The starting design is a 75-residue minibinder that lays its first helix across a largely hydrophobic surface of PRMT10, a protein arginine N-methyltransferase from flowering plants, and pairs its second strand with a target strand.

Target sequence: MASPASNGVPAVNGSVDKSVDFANYFCTYAFIYHQKEMLSDRVRMDAYYNAIFNNKHHFAGKVVLDVGTGSGILAIWSAQAGASKVYAVEATKMAEHAKALVHANNVEDIVQVIEGSMEEVSLPEKVDVIISEWMGYFLLRESMFDSVICARDRWLKPSGVIFFMAYAYGAWFRICMP

Starting design: QRPPRRKKFDPESNSPDDALALFLVRLLLREMIKVEEARGEFKVPKTIEVGIPGADIIEFDEEALKRIAEEIMAE

The predicted pose of the binder on its target:
């Protein structure tokens, strides 16, 4: 019988193996997060803003590539964090929205919006930082990740880093390749 | 208000935030391996840092990432 004193973990013999308890906890957390929908726009935007501005030293003076810029907001924030140049690539007509937002935020001297697929565009230089947002229910189910890897292999300098934003969790990764 | 702390991943941690960070890193590495193995060129990252709202920033060093990648590939 699960012990009443064993809050949250019913166990037959009154103890739970550490690996089983960890796995159950991990799976439960992931399941709950998956079931609760995406974060609200405000919470998500705050997380992305903080990911950039708590890491300004990775952007200041750097050349940034935003893969799938969408509205352009990550590119604009990269410029505001001190990037010297930002290439904001967007394959859809959202590129026109991104250009308008870039102008409205007075960063058009830094941010260049390029309409085209990441696999086909040609940049005038390699970049120090790749940044991207993934918009799926799970962080890694969309073809956008393939585009980020393509961009890494073609355009990222050897010492460069990737900031990948995970929409569904409000989380971010900073990836440093060898 | 205050910037989050940065700490290294501890495989012995029982923290829920550390467990979520590990889960997320596994998802990321699984996709990197999937995409890059098709190209024959997967390379383990030197580091991955993970930021989750309300949690410390967790750094996975190369040794940790190699172990996690090996576990994924053995599946």
């Amino acid at each position: 019988m699960a012990s009443p004193a064993s809050n949250g973990v019913p166990a037959v013999n009154g103890s739970v193996d550490k690996s089983v308890d960890f796995a159950n906890y991990f799976c439960t957390y992931a399941f709950i997060y998956h079931q609760k929908e995406m974060l609200s726009d405000r919470v998500r935007m705050d997380a992305y803003y903080n990911a950039i501005f708590n890491n300004k030293h990775h952007f200041a003076g750097k050349v940034v590539l935003d893969v799938g810029t969408g509205s352009g907001i990550l590119a604009i924030w990269s410029a505001q964090a001190g990037a010297s140049k930002v290439y904001a690539v967007e394959a859809t007509k959202m590129a026109e929205h991104a250009k308008a937002l870039v102008h409205a935020n007075n960063v058009e001297d830094i941010v260049q919006v390029i309409e085209g697929s990441m696999e086909e565009v040609s940049l005038p230089e390699k970049v120090d930082v790749i940044i991207s947002e993934w918009m799926g229910y799970f962080l890694l189910r969309e073809s956008m990740f393939d585009s980020v890897i393509c961009a890494r292999d073609r355009w990222l300098k050897p010492s460069g880093v990737i900031f990948f934003m995970a929409y569904a969790y409000g989380a971010w990764f900073r990836i440093c390749m060898p | 208000q205050r910037p989050p702390r940065r700490k290294k991943f501890d495989p012995e941690s029982n923290s829920p935030d550390d467990a979520l960070a590990l889960f997320l890193v596994r998802l990321l590495l699984r996709e990197m391996i999937k995409v890059e193995e098709a190209r024959g060129e997967f390379k383990v990252p030197k580091t991955i840092e993970v930021g989750i709202p309300g949690a410390d920033i967790i750094e996975f060093d190369e040794e940790a990432l190699k172990r996690i990648a090996e576990e994924i590939m053995a599946e």

On the binder's helix, L24, L28, M32 and V35 cover target residues including F145, F173 and I175, while E36 and R39 form salt bridges with the target's R152 and D153. The binder's strand makes backbone hydrogen bonds to target W172, R174 and C176. All structures and binding effects here are computed, not measured, and may be mistaken. Each design is compared with the parent sequence, the best so far, and mutations carry forward only where stated.

Q: Is predicted binding preserved with L to E at position 28, E to Y at position 36 and I to A at position 57?

A: No, it is predicted to fall sharply. E28 keeps target F173 and I175 but loses F145, Y36 trades the R152 salt bridge for packing against W134 and F145, and A57, on the third strand, still meets W172. The binder also shifts. A charge in the hydrophobic patch is a plausible cause, though the three effects cannot be separated.

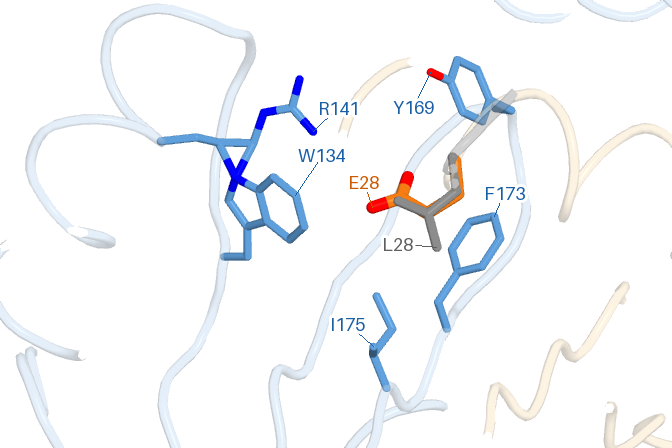
L to E at position 28 near target F173 and I175, with the old binder laid onto the new pose (old side chain gray, new orange, target residues blue). The close-ups each come from a single predicted structure, whose polar contacts are dashed; the description keeps to bonds found in a majority of the models.

Q: Predict the direction in which L to I at position 20 shifts affinity.

A: Neither direction; predicted affinity is about the same. Neither side chain at this helix position holds a steady target contact. Binder L27 loses touch with target L139, at no evident cost.

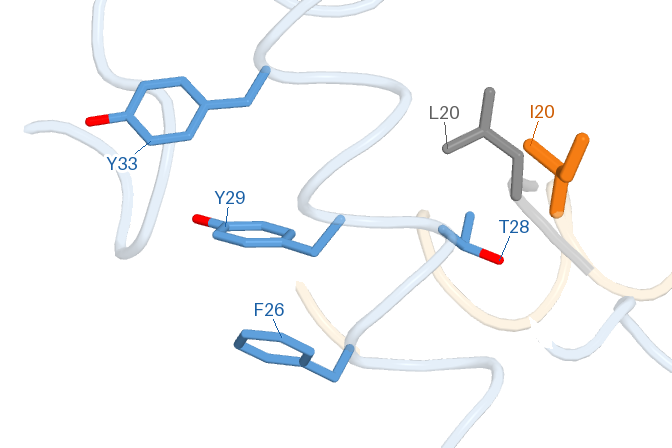
L to I at position 20, with target F26, Y29 and Y33.

Q: Does E to I at position 36 bring about stronger predicted binding than the parent sequence?

A: No, modelled binding weakens. Isoleucine rests against target I149 but cannot form glutamate's salt bridge to R152. New contacts elsewhere, including binder M32 with target M177, do not compensate, suggesting that the charge pair matters.

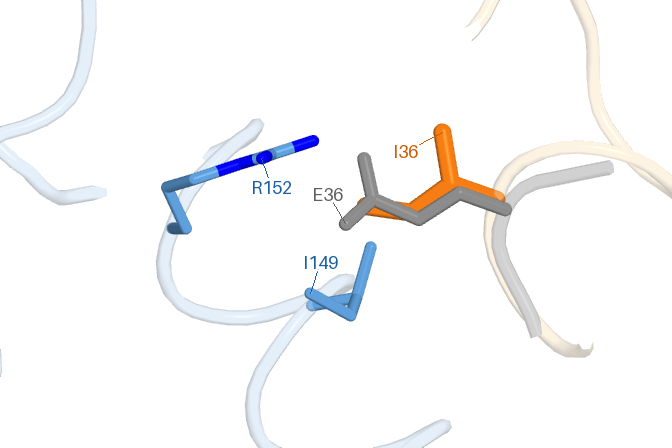
E to I at position 36, with target I149 and R152.

Q: For S to F at position 13, indicate the direction of any change in predicted binding.

A: No directional change is predicted. Serine in this loop has no lasting contact with the target, and the much larger aromatic ring finds none either.

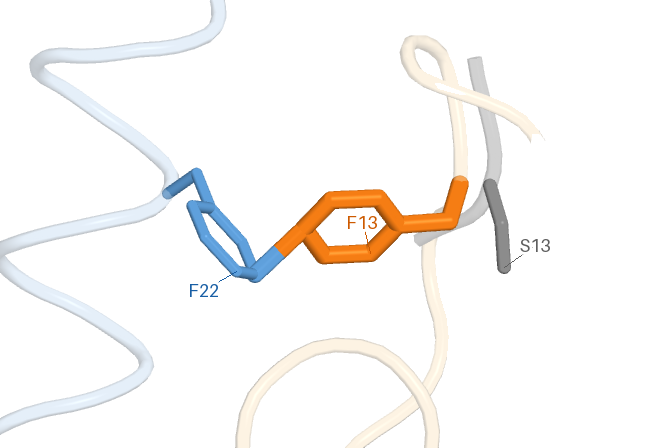
S to F at position 13, with target F22.

Q: Could you assess whether I to Y at position 48 makes a better or a worse binder?

A: A worse binder, by prediction. Isoleucine on the pairing strand touches target F173 and I175, whereas tyrosine keeps only I175. Binder P45 also loses target M177, and binder E41 comes near the like-charged target D153. The bulky, polar-tipped ring may fit poorly and disturb its surroundings.

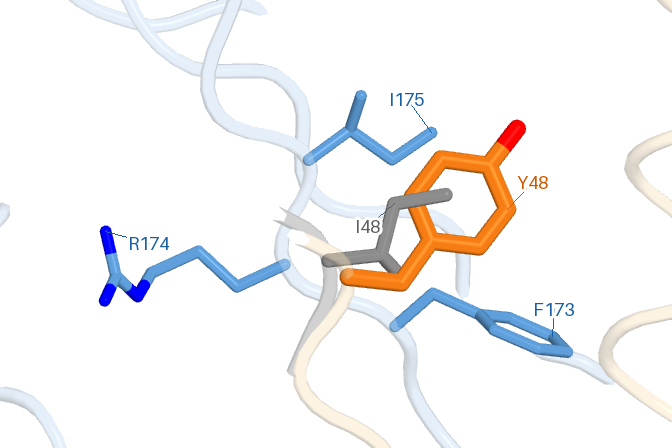
I to Y at position 48, with target F173, R174 and I175.

Q: Is predicted binding preserved with K to R at position 46?

A: Yes, essentially preserved in the model. Both residues hydrogen-bond to target C176 through the backbone, which probably explains why exchanging one positive side chain for another matters little.

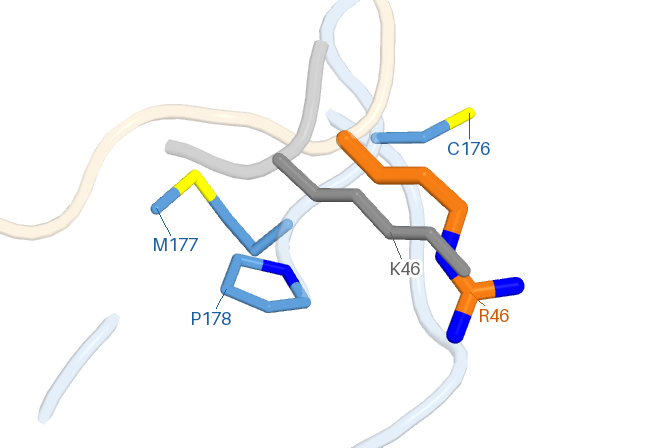
K to R at position 46, with target C176, M177 and P178.

Q: Predict the direction in which L to K at position 28 shifts affinity.

A: Downward; predicted affinity drops steeply. Leucine sits against target F145, F173 and I175. The lysine design cannot be placed reliably, so its contacts are unknown, but burying a charge among those nonpolar side chains is likely to be costly.

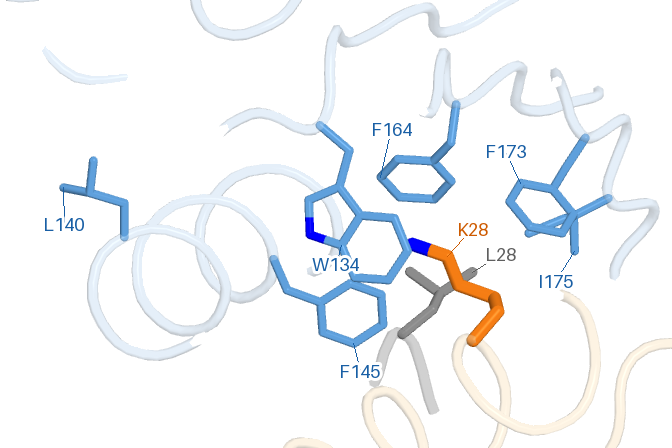
L to K at position 28, with target F145, F173 and I175.

Q: Do K to Y at position 43, I to L at position 48 and G to Q at position 51 bring about stronger predicted binding?

A: No; computed binding roughly matches the parent sequence. Loop position 43 only grazes target M177 either way. L48 keeps target I175 and loses F173, while Q51 retains the backbone bond to W172 and adds packing and another hydrogen bond there. Gains and losses may cancel, or each may be small.

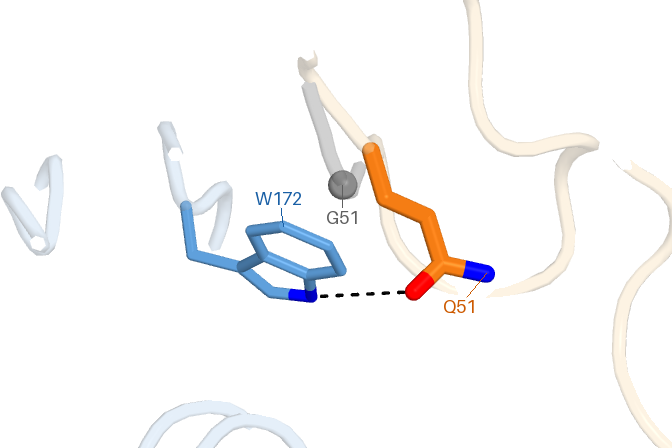
G to Q at position 51, with target W172.

Q: For R to I at position 39, indicate the direction of any change in predicted binding.

A: No clear change is expected. The salt bridge to target D153 disappears, and isoleucine merely brushes I149 and D153. This charge pair seems more dispensable than the one at position 36, a helical turn away.

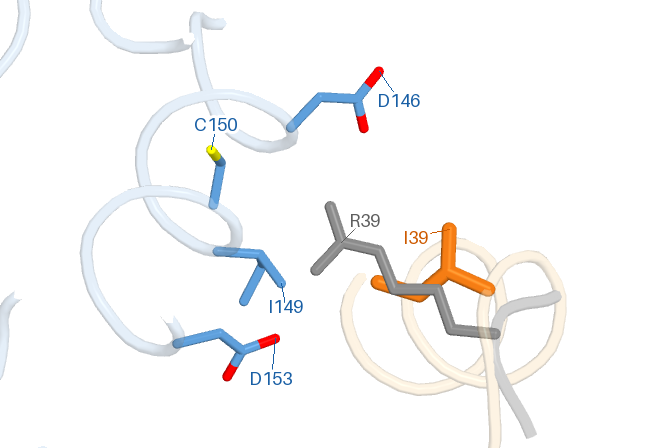
R to I at position 39, with target I149 and D153.

Q: Would you judge that L to M at position 28 makes a better or a worse binder?

A: Neither; it is predicted to stay comparable. Methionine keeps leucine's contacts with target F145, F173 and I175 and also reaches W134 and F164. A flexible nonpolar chain apparently suits the patch, though the extra reach brings no clear benefit.

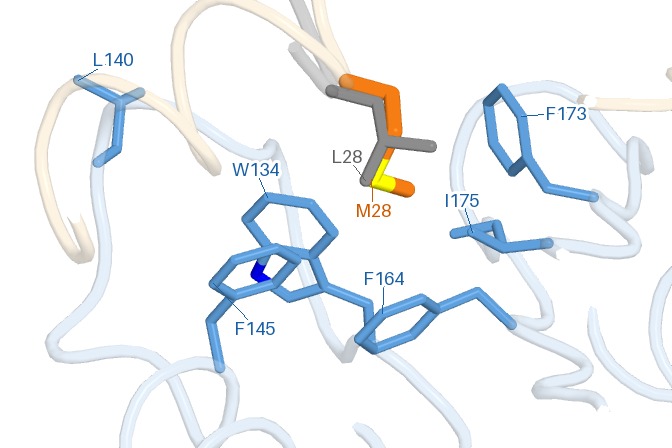
L to M at position 28, with target W134, F145, F164, F173 and I175.

Q: Is predicted binding preserved with F to I at position 23, L to Y at position 24 and E to D at position 49?

A: Yes, it is predicted to hold about level. On the helix, I23 loses phenylalanine's contact with target Y169, while Y24 keeps Y169 and F173 and adds A171. On the strand, D49 retains glutamate's backbone bond, packing and salt bridge with target R174, so much of the interface persists.

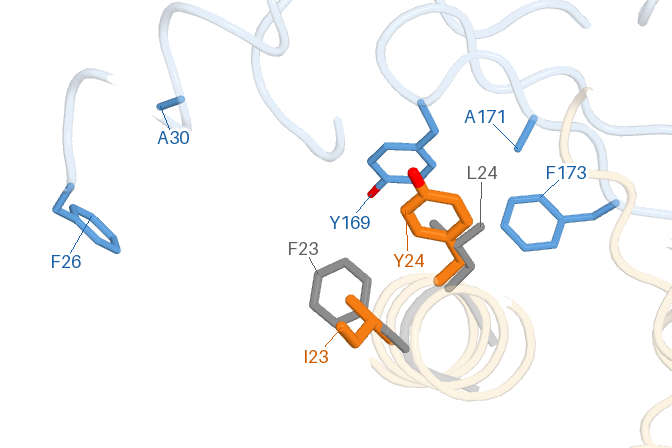
F to I at position 23 and L to Y at position 24, with target Y169, A171 and F173.

Q: Predict how E to Q at position 31, K to R at position 34 and R to K at position 39 together shift affinity.

A: Upward; predicted affinity rises, and this design becomes the parent sequence. Position 31 moves from target L140 and F145 to W134 and F145. Position 34 has no stable contact before or after, and K39 keeps the salt bridge to target D153. A neutral amide may suit the aromatic surface better than a carboxylate, but no single mutation can take the credit.

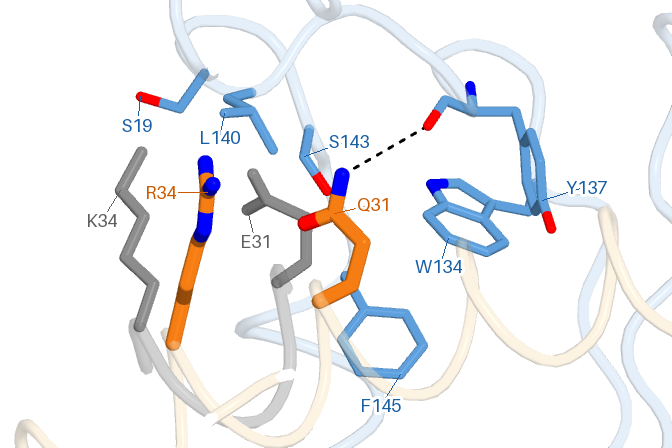
E to Q at position 31 and K to R at position 34, with target W134, L140 and F145.

Q: Does E to S at position 49 bring about stronger predicted binding than the parent sequence?

A: Yes, stronger binding is predicted, and the mutation carries forward. Serine keeps the backbone bond and packing with target R174 but replaces the salt bridge with a hydrogen bond. Binder I48 also loses target F173. A small polar side chain may fit better beside R174, though the contacts alone do not explain the gain.

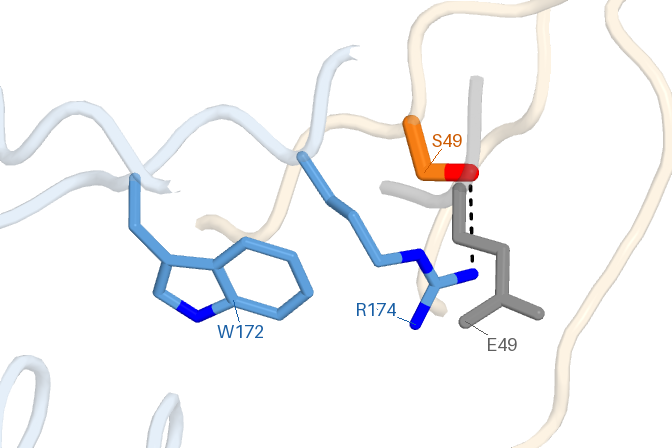
E to S at position 49, with target W172 and R174.

Q: For T to S at position 47, indicate the direction of any change in predicted binding.

A: Modelled binding stays about level. The backbone hydrogen bond to target C176 survives, so threonine's extra methyl group appears unnecessary at this strand position.

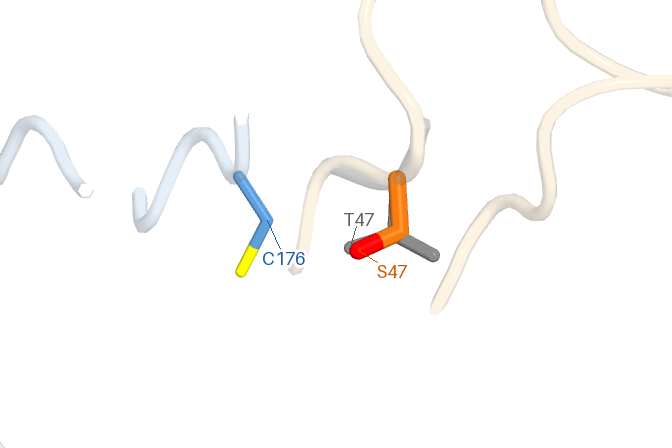
T to S at position 47, with target C176.

Q: Could you assess whether L to M at position 28 makes the current parent sequence a better or a worse binder?

A: Neither; the prediction is again comparable. Leucine now touches target F145, F164, F173 and I175, and methionine meets the same hydrophobic residues.

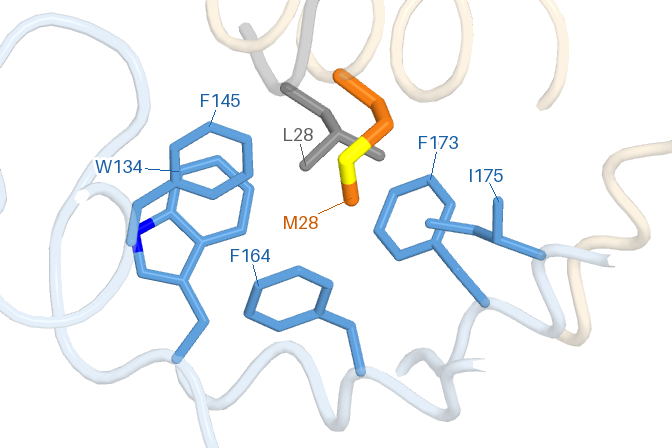
L to M at position 28, with target F145, F164, F173 and I175.

Q: Is predicted binding preserved with E to D at position 36?

A: Preserved and improved in the prediction, so D36 joins the parent sequence. Aspartate keeps the salt bridge to target R152, despite lying near the negative D153, and binder K43 gains packing against R152. Since isoleucine fares worse here, the negative charge seems useful, and a shorter chain may position it better.

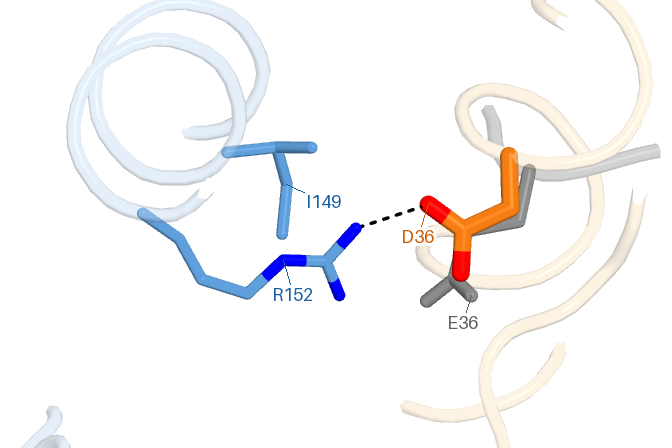
E to D at position 36, with target I149 and R152.

Q: Predict the direction in which I to V at position 57 shifts affinity.

A: Neither direction; computed affinity is essentially unchanged. Valine is one carbon smaller but still rests against target W172, which appears sufficient.

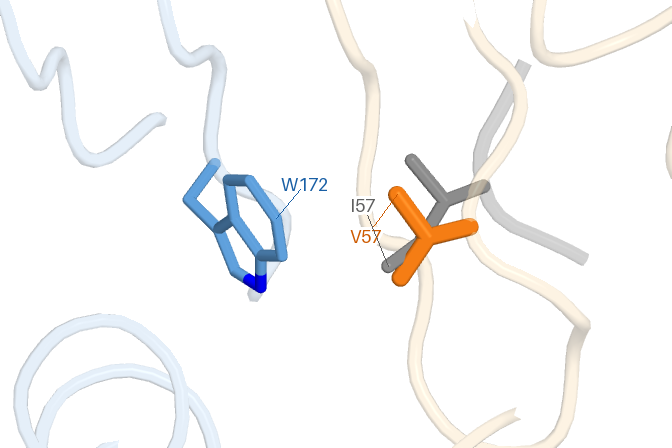
I to V at position 57, with target W172.

Q: Does L to N at position 27 bring about stronger predicted binding?

A: No; expected binding is close to that of the parent sequence. Leucine touches target F138 and L139, and the polar asparagine keeps only L139. Contact with this target loop comes and goes in earlier designs, suggesting that it contributes little.

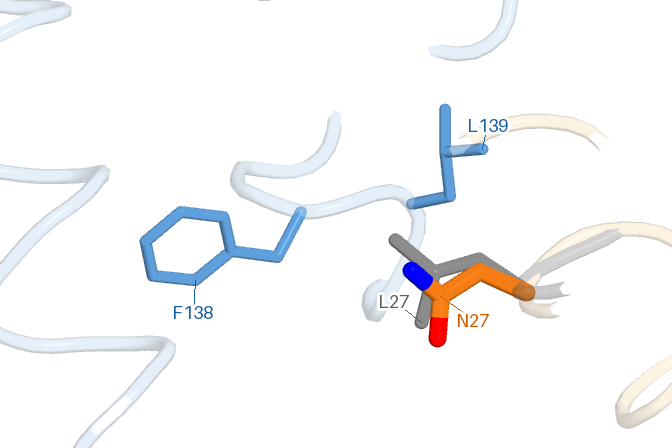
L to N at position 27, with target F138 and L139 and the old binder laid onto the new pose.

The best design overall is: QRPPRRKKFDPESNSPDDALALFLVRLLLRQMIRVDEAKGEFKVPKTISVGIPGADIIEFDEEALKRIAEEIMAE

It carries Q31, R34, D36, K39 and S49 and is predicted to bind far better than the starting design, with a confidently modelled interface. In this complex, binder R34 forms salt bridges with target E142 and D146, and binder K43 joins K39 in pairing with target D153.

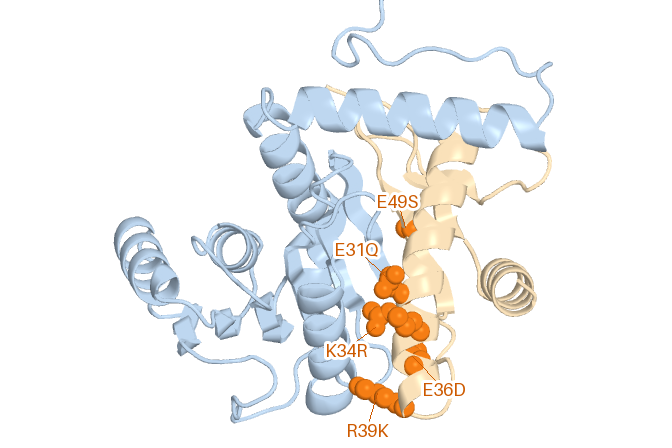
The whole final complex, with the target pale blue, the binder pale orange and side chains that differ from the start as orange spheres.

For this target, the predictions favor a helix with leucine or methionine at position 28 against target F145, F164, F173 and I175, supported by packing from binder positions 24, 32 and 35. They favor an acid at position 36, preferably aspartate, facing target R152, and the binder's Q31, R34 and K39 as a set. Along the strand, they favor intact backbone pairing with target W172, R174 and C176, an aliphatic side chain at position 48 and serine at position 49. They argue against tyrosine at position 48, isoleucine in place of the acid at position 36 and, above all, a charge at position 28.